# Recognition of an HxlR-type protein by a minibinder

The target was an HTH hxlR-type domain-containing protein from Actinomycetes, a member of the helix-turn-helix class.

Target sequence: MKRTSFAQWPCSIARTMDLLGDWWTPLVLREAFYGIRRFDEFQQELGIARNTLADRLRRLVGEGLLEKRAYQADPVRYDYVLTEKGTDFYGVLAAMSRWGDRWLAGEAGPPVTLHHETCGQDTHAEVVCAHCAGRLTGENTRARLGPGYPPKLADRPDVVRRFAAQEV

Starting minibinder, 73 residues: GERKFKTVDELYDYALEQDPAVLDYEDEFVEGFDLEIDLDKGLITESEALAAFKKILKRMAKSNPSLAKILGV

Predicted complex (target, then binder):
């Protein structure tokens, strides 16, 4: 099979999608945030085929979002536990859930709400600027080349046009 | 005649129906699923996968001898 890998694309979204592979992977991560740690519990909650689940868990362990951790020694048994890298993915899921609640929820409203323990409120995620906390939108942002963009690609005419800020 | 299983999933379902102690061995069945995935990707041969899976089953049966007949070892 000649599937294009996004791992080397100069695009963090594409690289993230390459890591996830398909929609099962983020749903497995969601269950881990609910506290699910055992293979059979993941399978029960998701209704996913067991070999598919094994492949997704192996991928998440291999990419460092989960780790296998022994929770008993005799016989040895393992949980799948979120790592720091995996825990950091929460913001992506929360933003996805917010968009889904706005546009895909039924007449009864969001099926799940977030309770923010710090401020004591039921809430939702907002994507904000790291400098001023103002809401980020497509209308108030534009993409620019970053320090990680491959130098050999930055001079291509299509790349120059994509990131041009001026009119002639 | 003989009971035959095409996949690790079929064996797991059968074994669980016979004895719920199989739930204590979920990691061993995950190893089995990993072998099937590696075989499907061409990373190991069928002979290698079968030998490795037999070792997994024997380890389970040694740990819990009541499973030996169910697992076919």
């Amino acid at each position: 099979m000649k599937r294009t890998s996004f791992a080397q694309w100069p695009c963090s979204i594409a690289r993230t999608m390459d890591l996830l592979g398909d929609w099962w992977t983020p749903l497995v991560l969601r269950e881990a945030f609910y506290g699910i740690r055992r293979f059979d519990e993941f399978q029960q909650e998701l209704g996913i085929a067991r070999n598919t689940l094994a492949d997704r868990l192996r991928r998440l362990v291999g990419e460092g979002l989960l780790e296998k951790r022994a929770y008993q020694a005799d016989p040895v048994r393992y949980d799948y536990v979120l790592t720091e890298k995996g825990t950091d993915f929460y913001g992506v899921l929360a933003a996805m859930s917010r968009w889904g609640d706005r546009w895909l929820a039924g007449e009864a409203g969001p099926p799940v709400t977030l309770h923010h323990e710090t401020c004591g409120q039921d809430t939702h995620a907002e994507v904000v600027c790291a400098h001023c906390a103002g809401r980020l939108t497509g209308e108030n942002t534009r993409a620019r080349l970053g320090p990680g963009y491959p130098p050999k690609l930055a001079d291509r005419p299509d790349v120059v046009r994509r990131f041009a800020a001026q009119e002639v | 005649g003989e009971r035959k299983f095409k996949t690790v999933d079929e064996l797991y379902d059968y074994a669980l129906e016979q004895d719920p102690a199989v739930l204590d061995y979920e990691d061993e069945f995950v190893e089995g699923f990993d072998l099937e995935i590696d075989l499907d990707k061409g990373l190991i041969t069928e002979s290698e996968a079968l030998a490795a899976f037999k070792k997994i089953l024997k380890r389970m049966a040694k740990s819990n001898p009541s499973l030996a007949k169910i697992l076919g070892v």

The target's site comprised helical residues (F39, D40, R50, N51, A54, D55, R58), a loop (D74, P75, V76) and strand residues (R77, Y78, Y80). The binder faced it with helices 1 and 2.

All structures and binding outcomes described here were computed, not measured. Each design made one edit to the best design so far, called the template.

## I to N at position 37

This helix 2 edit looked like an improvement in predicted binding. Isoleucine had rested against target A54 and D55; asparagine lay against target N51 and hydrogen-bonded to its backbone. That bond plausibly outweighed the lost packing, including that of binder D9 against target R50. The design became the template.

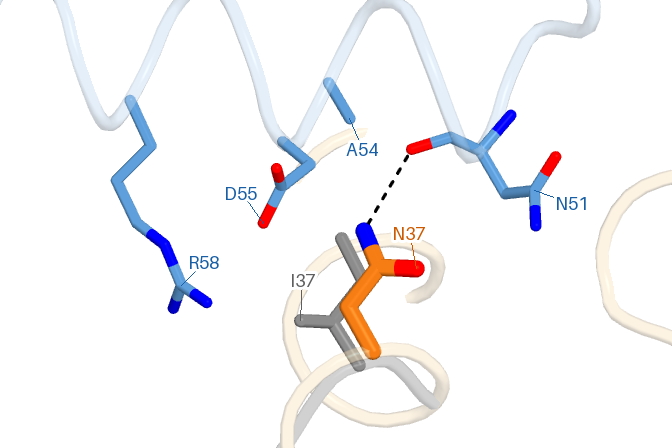
I to N at position 37, with the old side chain gray, the new one orange, and target N51, A54, D55 and R58 blue. Only one of the repeated predictions is pictured each time, with dashes for its possible hydrogen bonds; the text follows the consensus of the predictions, so the two can differ.

## E to T at position 28

With this helix 2 edit, the modelled interaction was severely undermined. Glutamate, initially paired with target R77, had no stable partner in the template, so contacts did not explain why the threonine design lacked a reliable placement. Its β-branched side chain may have suited the helix poorly.

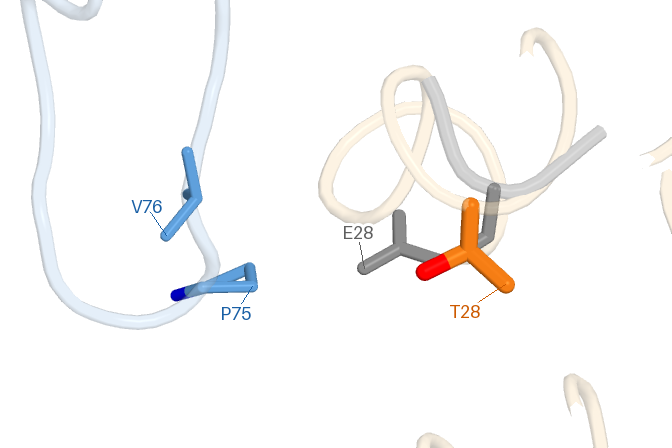
E to T at position 28, overlaid on the template's pose near target P75 and V76.

## D to Q at position 27

Computed against the template, this helix 2 edit was about neutral for binding. Aspartate had hydrogen-bonded to the backbone of target Y78. Glutamine still packed against Y78 but bonded to target K68 instead, apparently an even trade. The template kept aspartate.

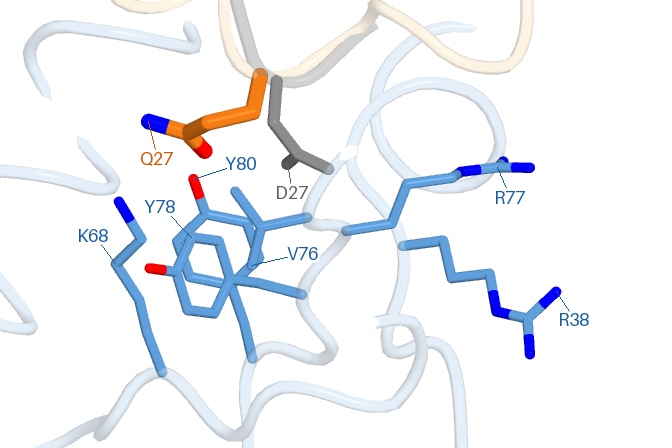
D to Q at position 27, with target K68, R77 and Y78.

## F to Q at position 33

Glutamine at this helix 2 position was a large predicted regression. Phenylalanine had nestled among target F39, R50, N51 and A54, and without it no dependable complex emerged. A flexible, polar chain probably could not replace the ring's broad nonpolar surface.

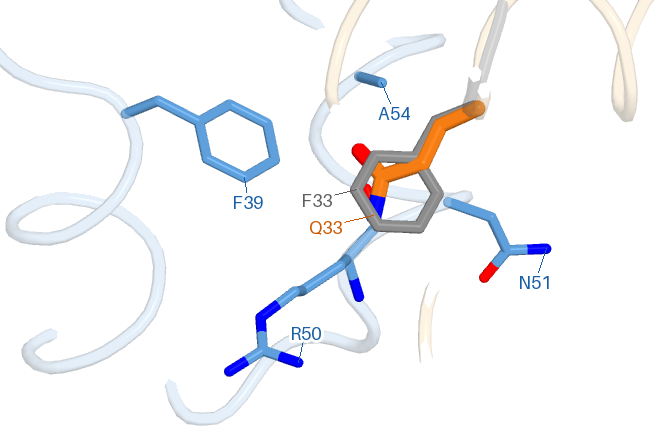
F to Q at position 33, overlaid on the template's pose among target F39, R50, N51 and A54.

## E to Y at position 26

In the predictions, this helix 2 edit looked like a long step backward. Glutamate had formed a salt bridge with target R38, lain against F39 and D40, and hydrogen-bonded to the D40 backbone despite their like charges. The tyrosine design could not be placed with confidence, suggesting that the carboxylate's bonds outweighed that repulsion.

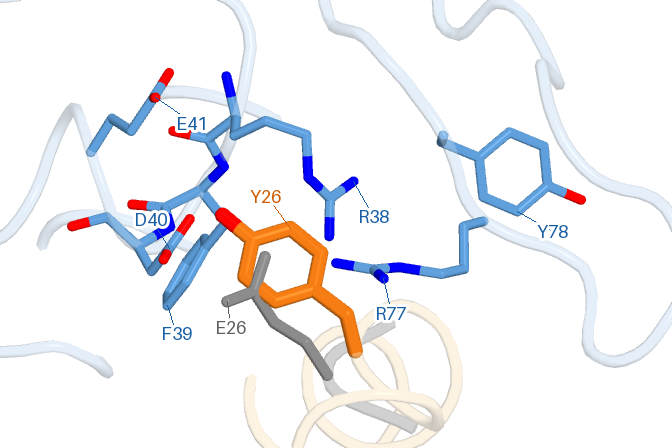
E to Y at position 26, overlaid on the template's pose beside target R38, F39 and D40.

## N to K at position 37

Lysine here greatly weakened the predicted interaction. It exchanged asparagine's bond to target N51 for a salt bridge with D55, close to the target's positive R58. The binder shifted, gaining contacts that included a bond from its E26 to target Y80, but losing those to the target backbone at D40 and Y78. The new pairings apparently could not compensate.

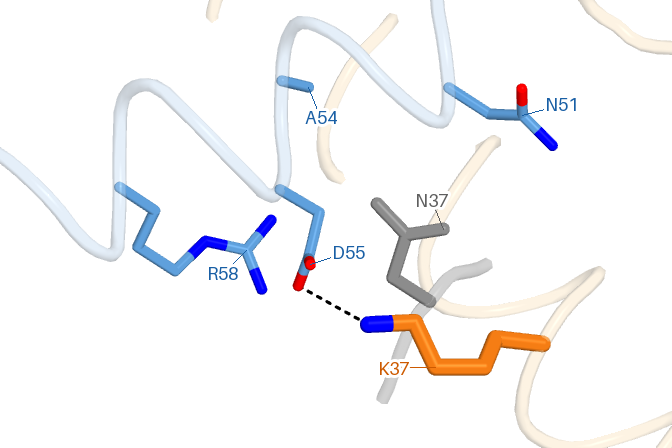
N to K at position 37, with target N51, D55 and R58.

## F to A at position 33

Relative to the template, the computed outcome for alanine was strongly negative. The ring that had touched target F39, R50, N51 and A54 was gone, and the binding mode became uncertain. Together with the glutamine result, this suggested a need for both bulk and nonpolar character.

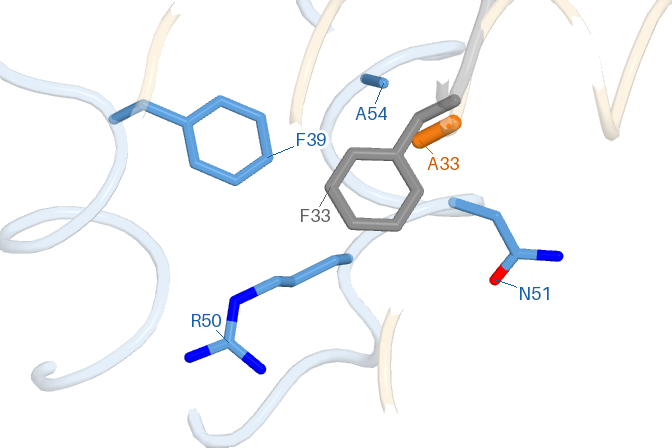
F to A at position 33, with target F39, R50, N51 and A54.

## V to A at position 30

This helix 2 design fell far behind the template in predicted binding. Valine had leaned on target F39, whereas the alanine design found no convincing position. A lone methyl group was probably too short to reach the ring.

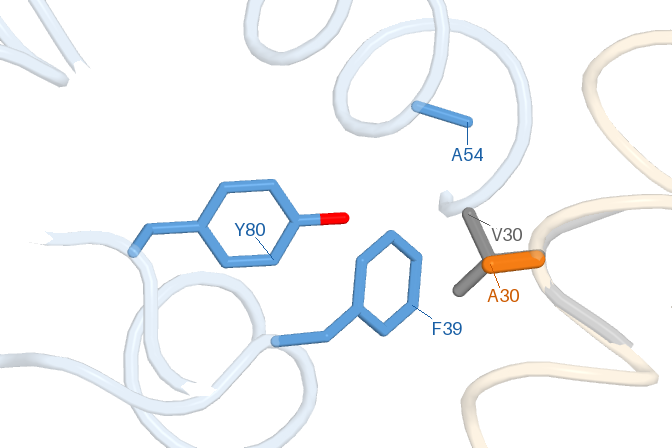
V to A at position 30, overlaid on the template's pose near target F39, A54 and Y80.

## D to Y at position 13

This helix 1 edit looked like a major setback for modelled binding. Aspartate had formed a salt bridge with target R50, while tyrosine made no lasting target contact. Losing the charge pair was the likely cost.

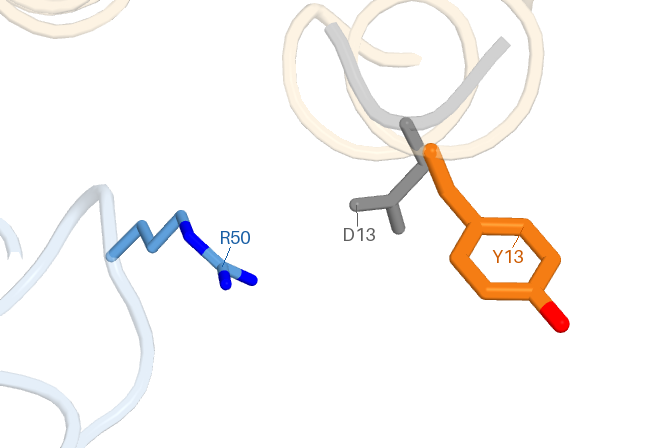
D to Y at position 13, with target R50.

## D to F at position 27

Owing to this edit, the predicted interaction deteriorated sharply. Aspartate had packed against target Y78 and bonded to its backbone; phenylalanine gave no trustworthy arrangement. Since glutamine was tolerated, hydrogen bonding seemed more important here than charge.

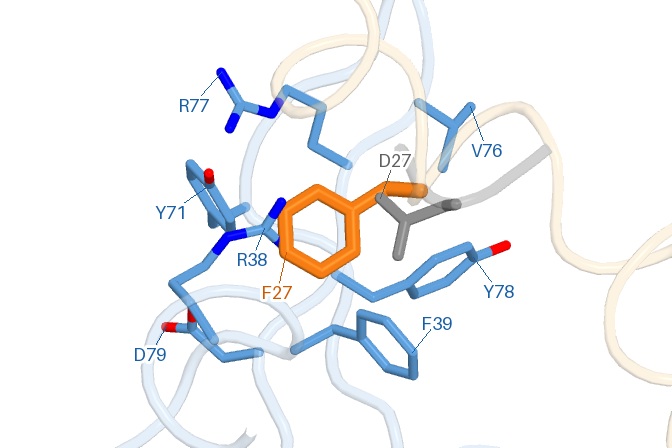
D to F at position 27, overlaid on the template's pose near target V76, R77 and Y78.

## N to Q at position 37

Computed against the template, glutamine was negative for binding. It preserved the hydrogen bond to the backbone of target N51, but its packing moved from N51 to target D55. The extra methylene perhaps made the same bond a less comfortable fit, and asparagine stayed.

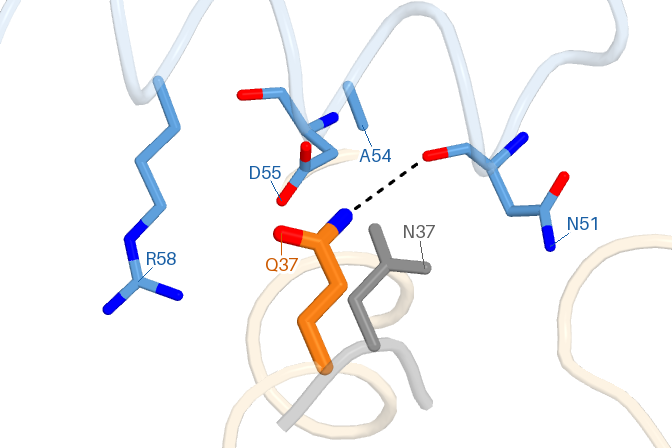
N to Q at position 37, with target N51 and D55.

## D to F at position 24

This edit early in helix 2 was a steep predicted regression. Aspartate had only grazed target R77 in the template, yet phenylalanine left the binder's placement unresolved. So slight a contact did not explain the loss; aspartate may have stabilized the start of the helix.

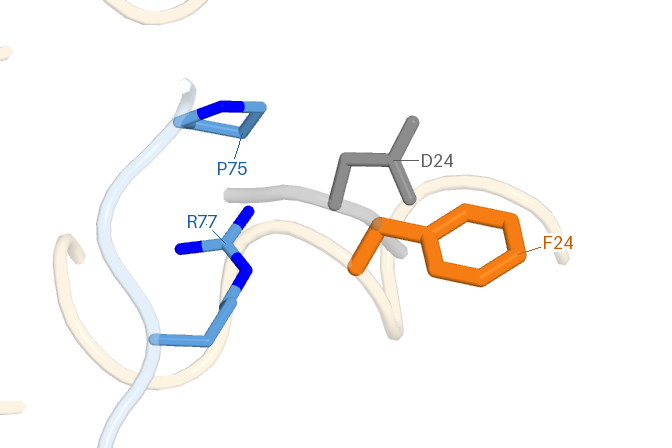
D to F at position 24, with target P75 and R77.

## D to N at position 19

This loop edit looked like a step forward in predicted binding. Neither residue touched the target consistently, so contacts offered no explanation, although removing a negative charge could have acted indirectly. The design became the template, carrying N19 and N37.

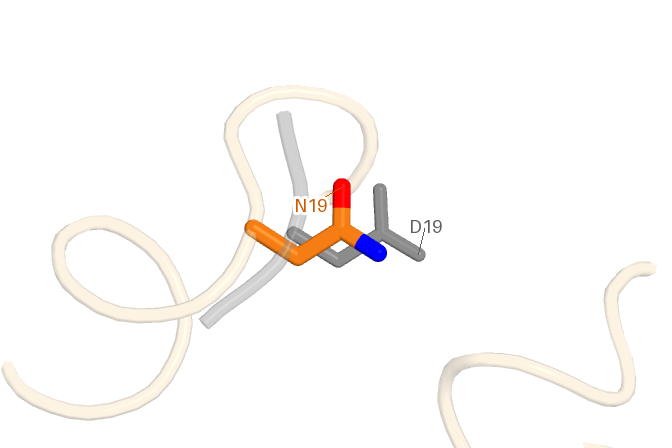
D to N at position 19, with no target residue near enough to draw.

## E to D at position 28

Shortening this side chain reinforced the modelled interaction. Glutamate had lacked a stable partner; aspartate brushed target P75, and binder S63 in helix 3 gained a hydrogen bond to target D74. Unlike threonine, aspartate preserved the charge, and it may have let the binder settle against the target loop. The edit was carried forward.

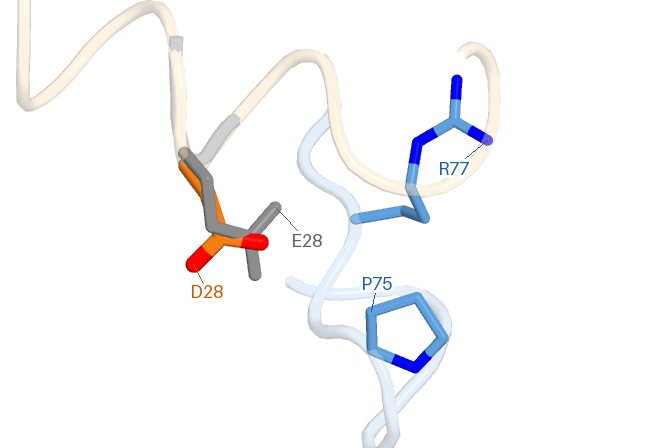
E to D at position 28, with target P75 and R77.

## L to K at position 23

Compared with the updated template, this helix 2 edit was computed to favor binding. Leucine had made only glancing contact with target R77, whereas lysine formed a salt bridge with target D40, the probable source of the gain. Lysine joined the template.

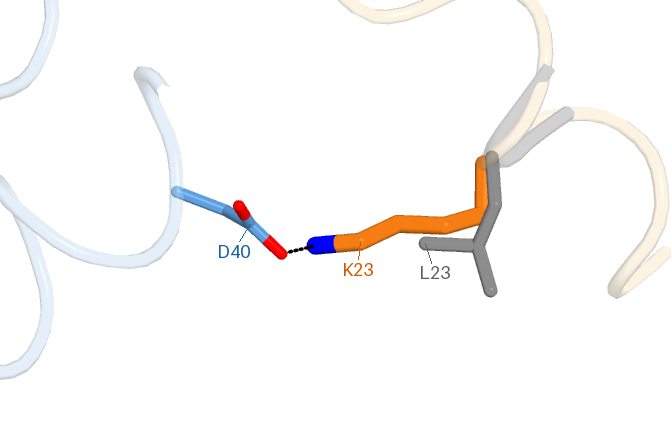
L to K at position 23, with target D40.

## E to L at position 26

Leucine here marked a large predicted decline from the template. Glutamate had packed against target F39 and D40 and bonded to the D40 backbone. Leucine's side chain could make no such bond and, like tyrosine, yielded no well-defined complex. Nonpolar surface alone appeared insufficient.

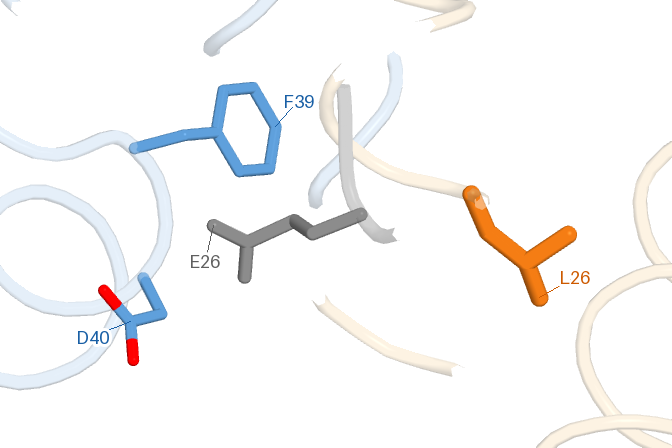
E to L at position 26, overlaid on the template's pose beside target F39 and D40.

## The resulting design and the target's preferences

The best design combined D to N at position 19, L to K at position 23, E to D at position 28 and I to N at position 37. Its predicted binding was far better than the starting design's, and its interface was modelled with confidence.

Final sequence: GERKFKTVDELYDYALEQNPAVKDYEDDFVEGFDLENDLDKGLITESEALAAFKKILKRMAKSNPSLAKILGV

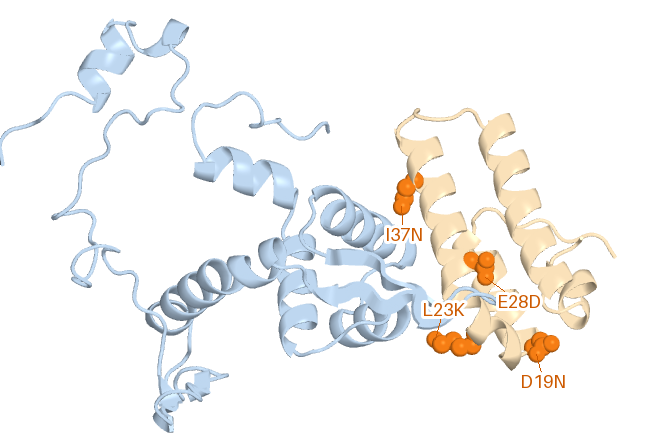
The whole final complex, with the target pale blue, the binder pale orange, and side chains that differ from the start as orange spheres.

The predictions favored an interface carried by binder helix 2, with a nonpolar center against target F39: a large ring at position 33 and valine's bulk at 30. On either side they favored polar groups that bonded to the target's backbone, namely glutamate at 26 for D40, aspartate at 27 for Y78, and the short amide of asparagine at 37 for N51. Glutamine served about as well at 27 through a different partner.

Around this center, the favored design matched the target's charges. Binder D13 paired with target R50, and binder K23 with target D40. Further salt bridges, untested by edits, joined binder D9 to target R50, binder D34 and D38 to target R58, and binder K41 to target D55. Aspartate at binder positions 24 and 28 and asparagine at 19 were also preferred, despite little or no direct contact.

The predictions argued against shrinking binder positions 30 or 33, making 33 polar, placing threonine at 28, or using longer polar chains at 37. They also disfavored every aromatic or aliphatic replacement tried for the acidic residues at binder positions 13, 24, 26 and 27.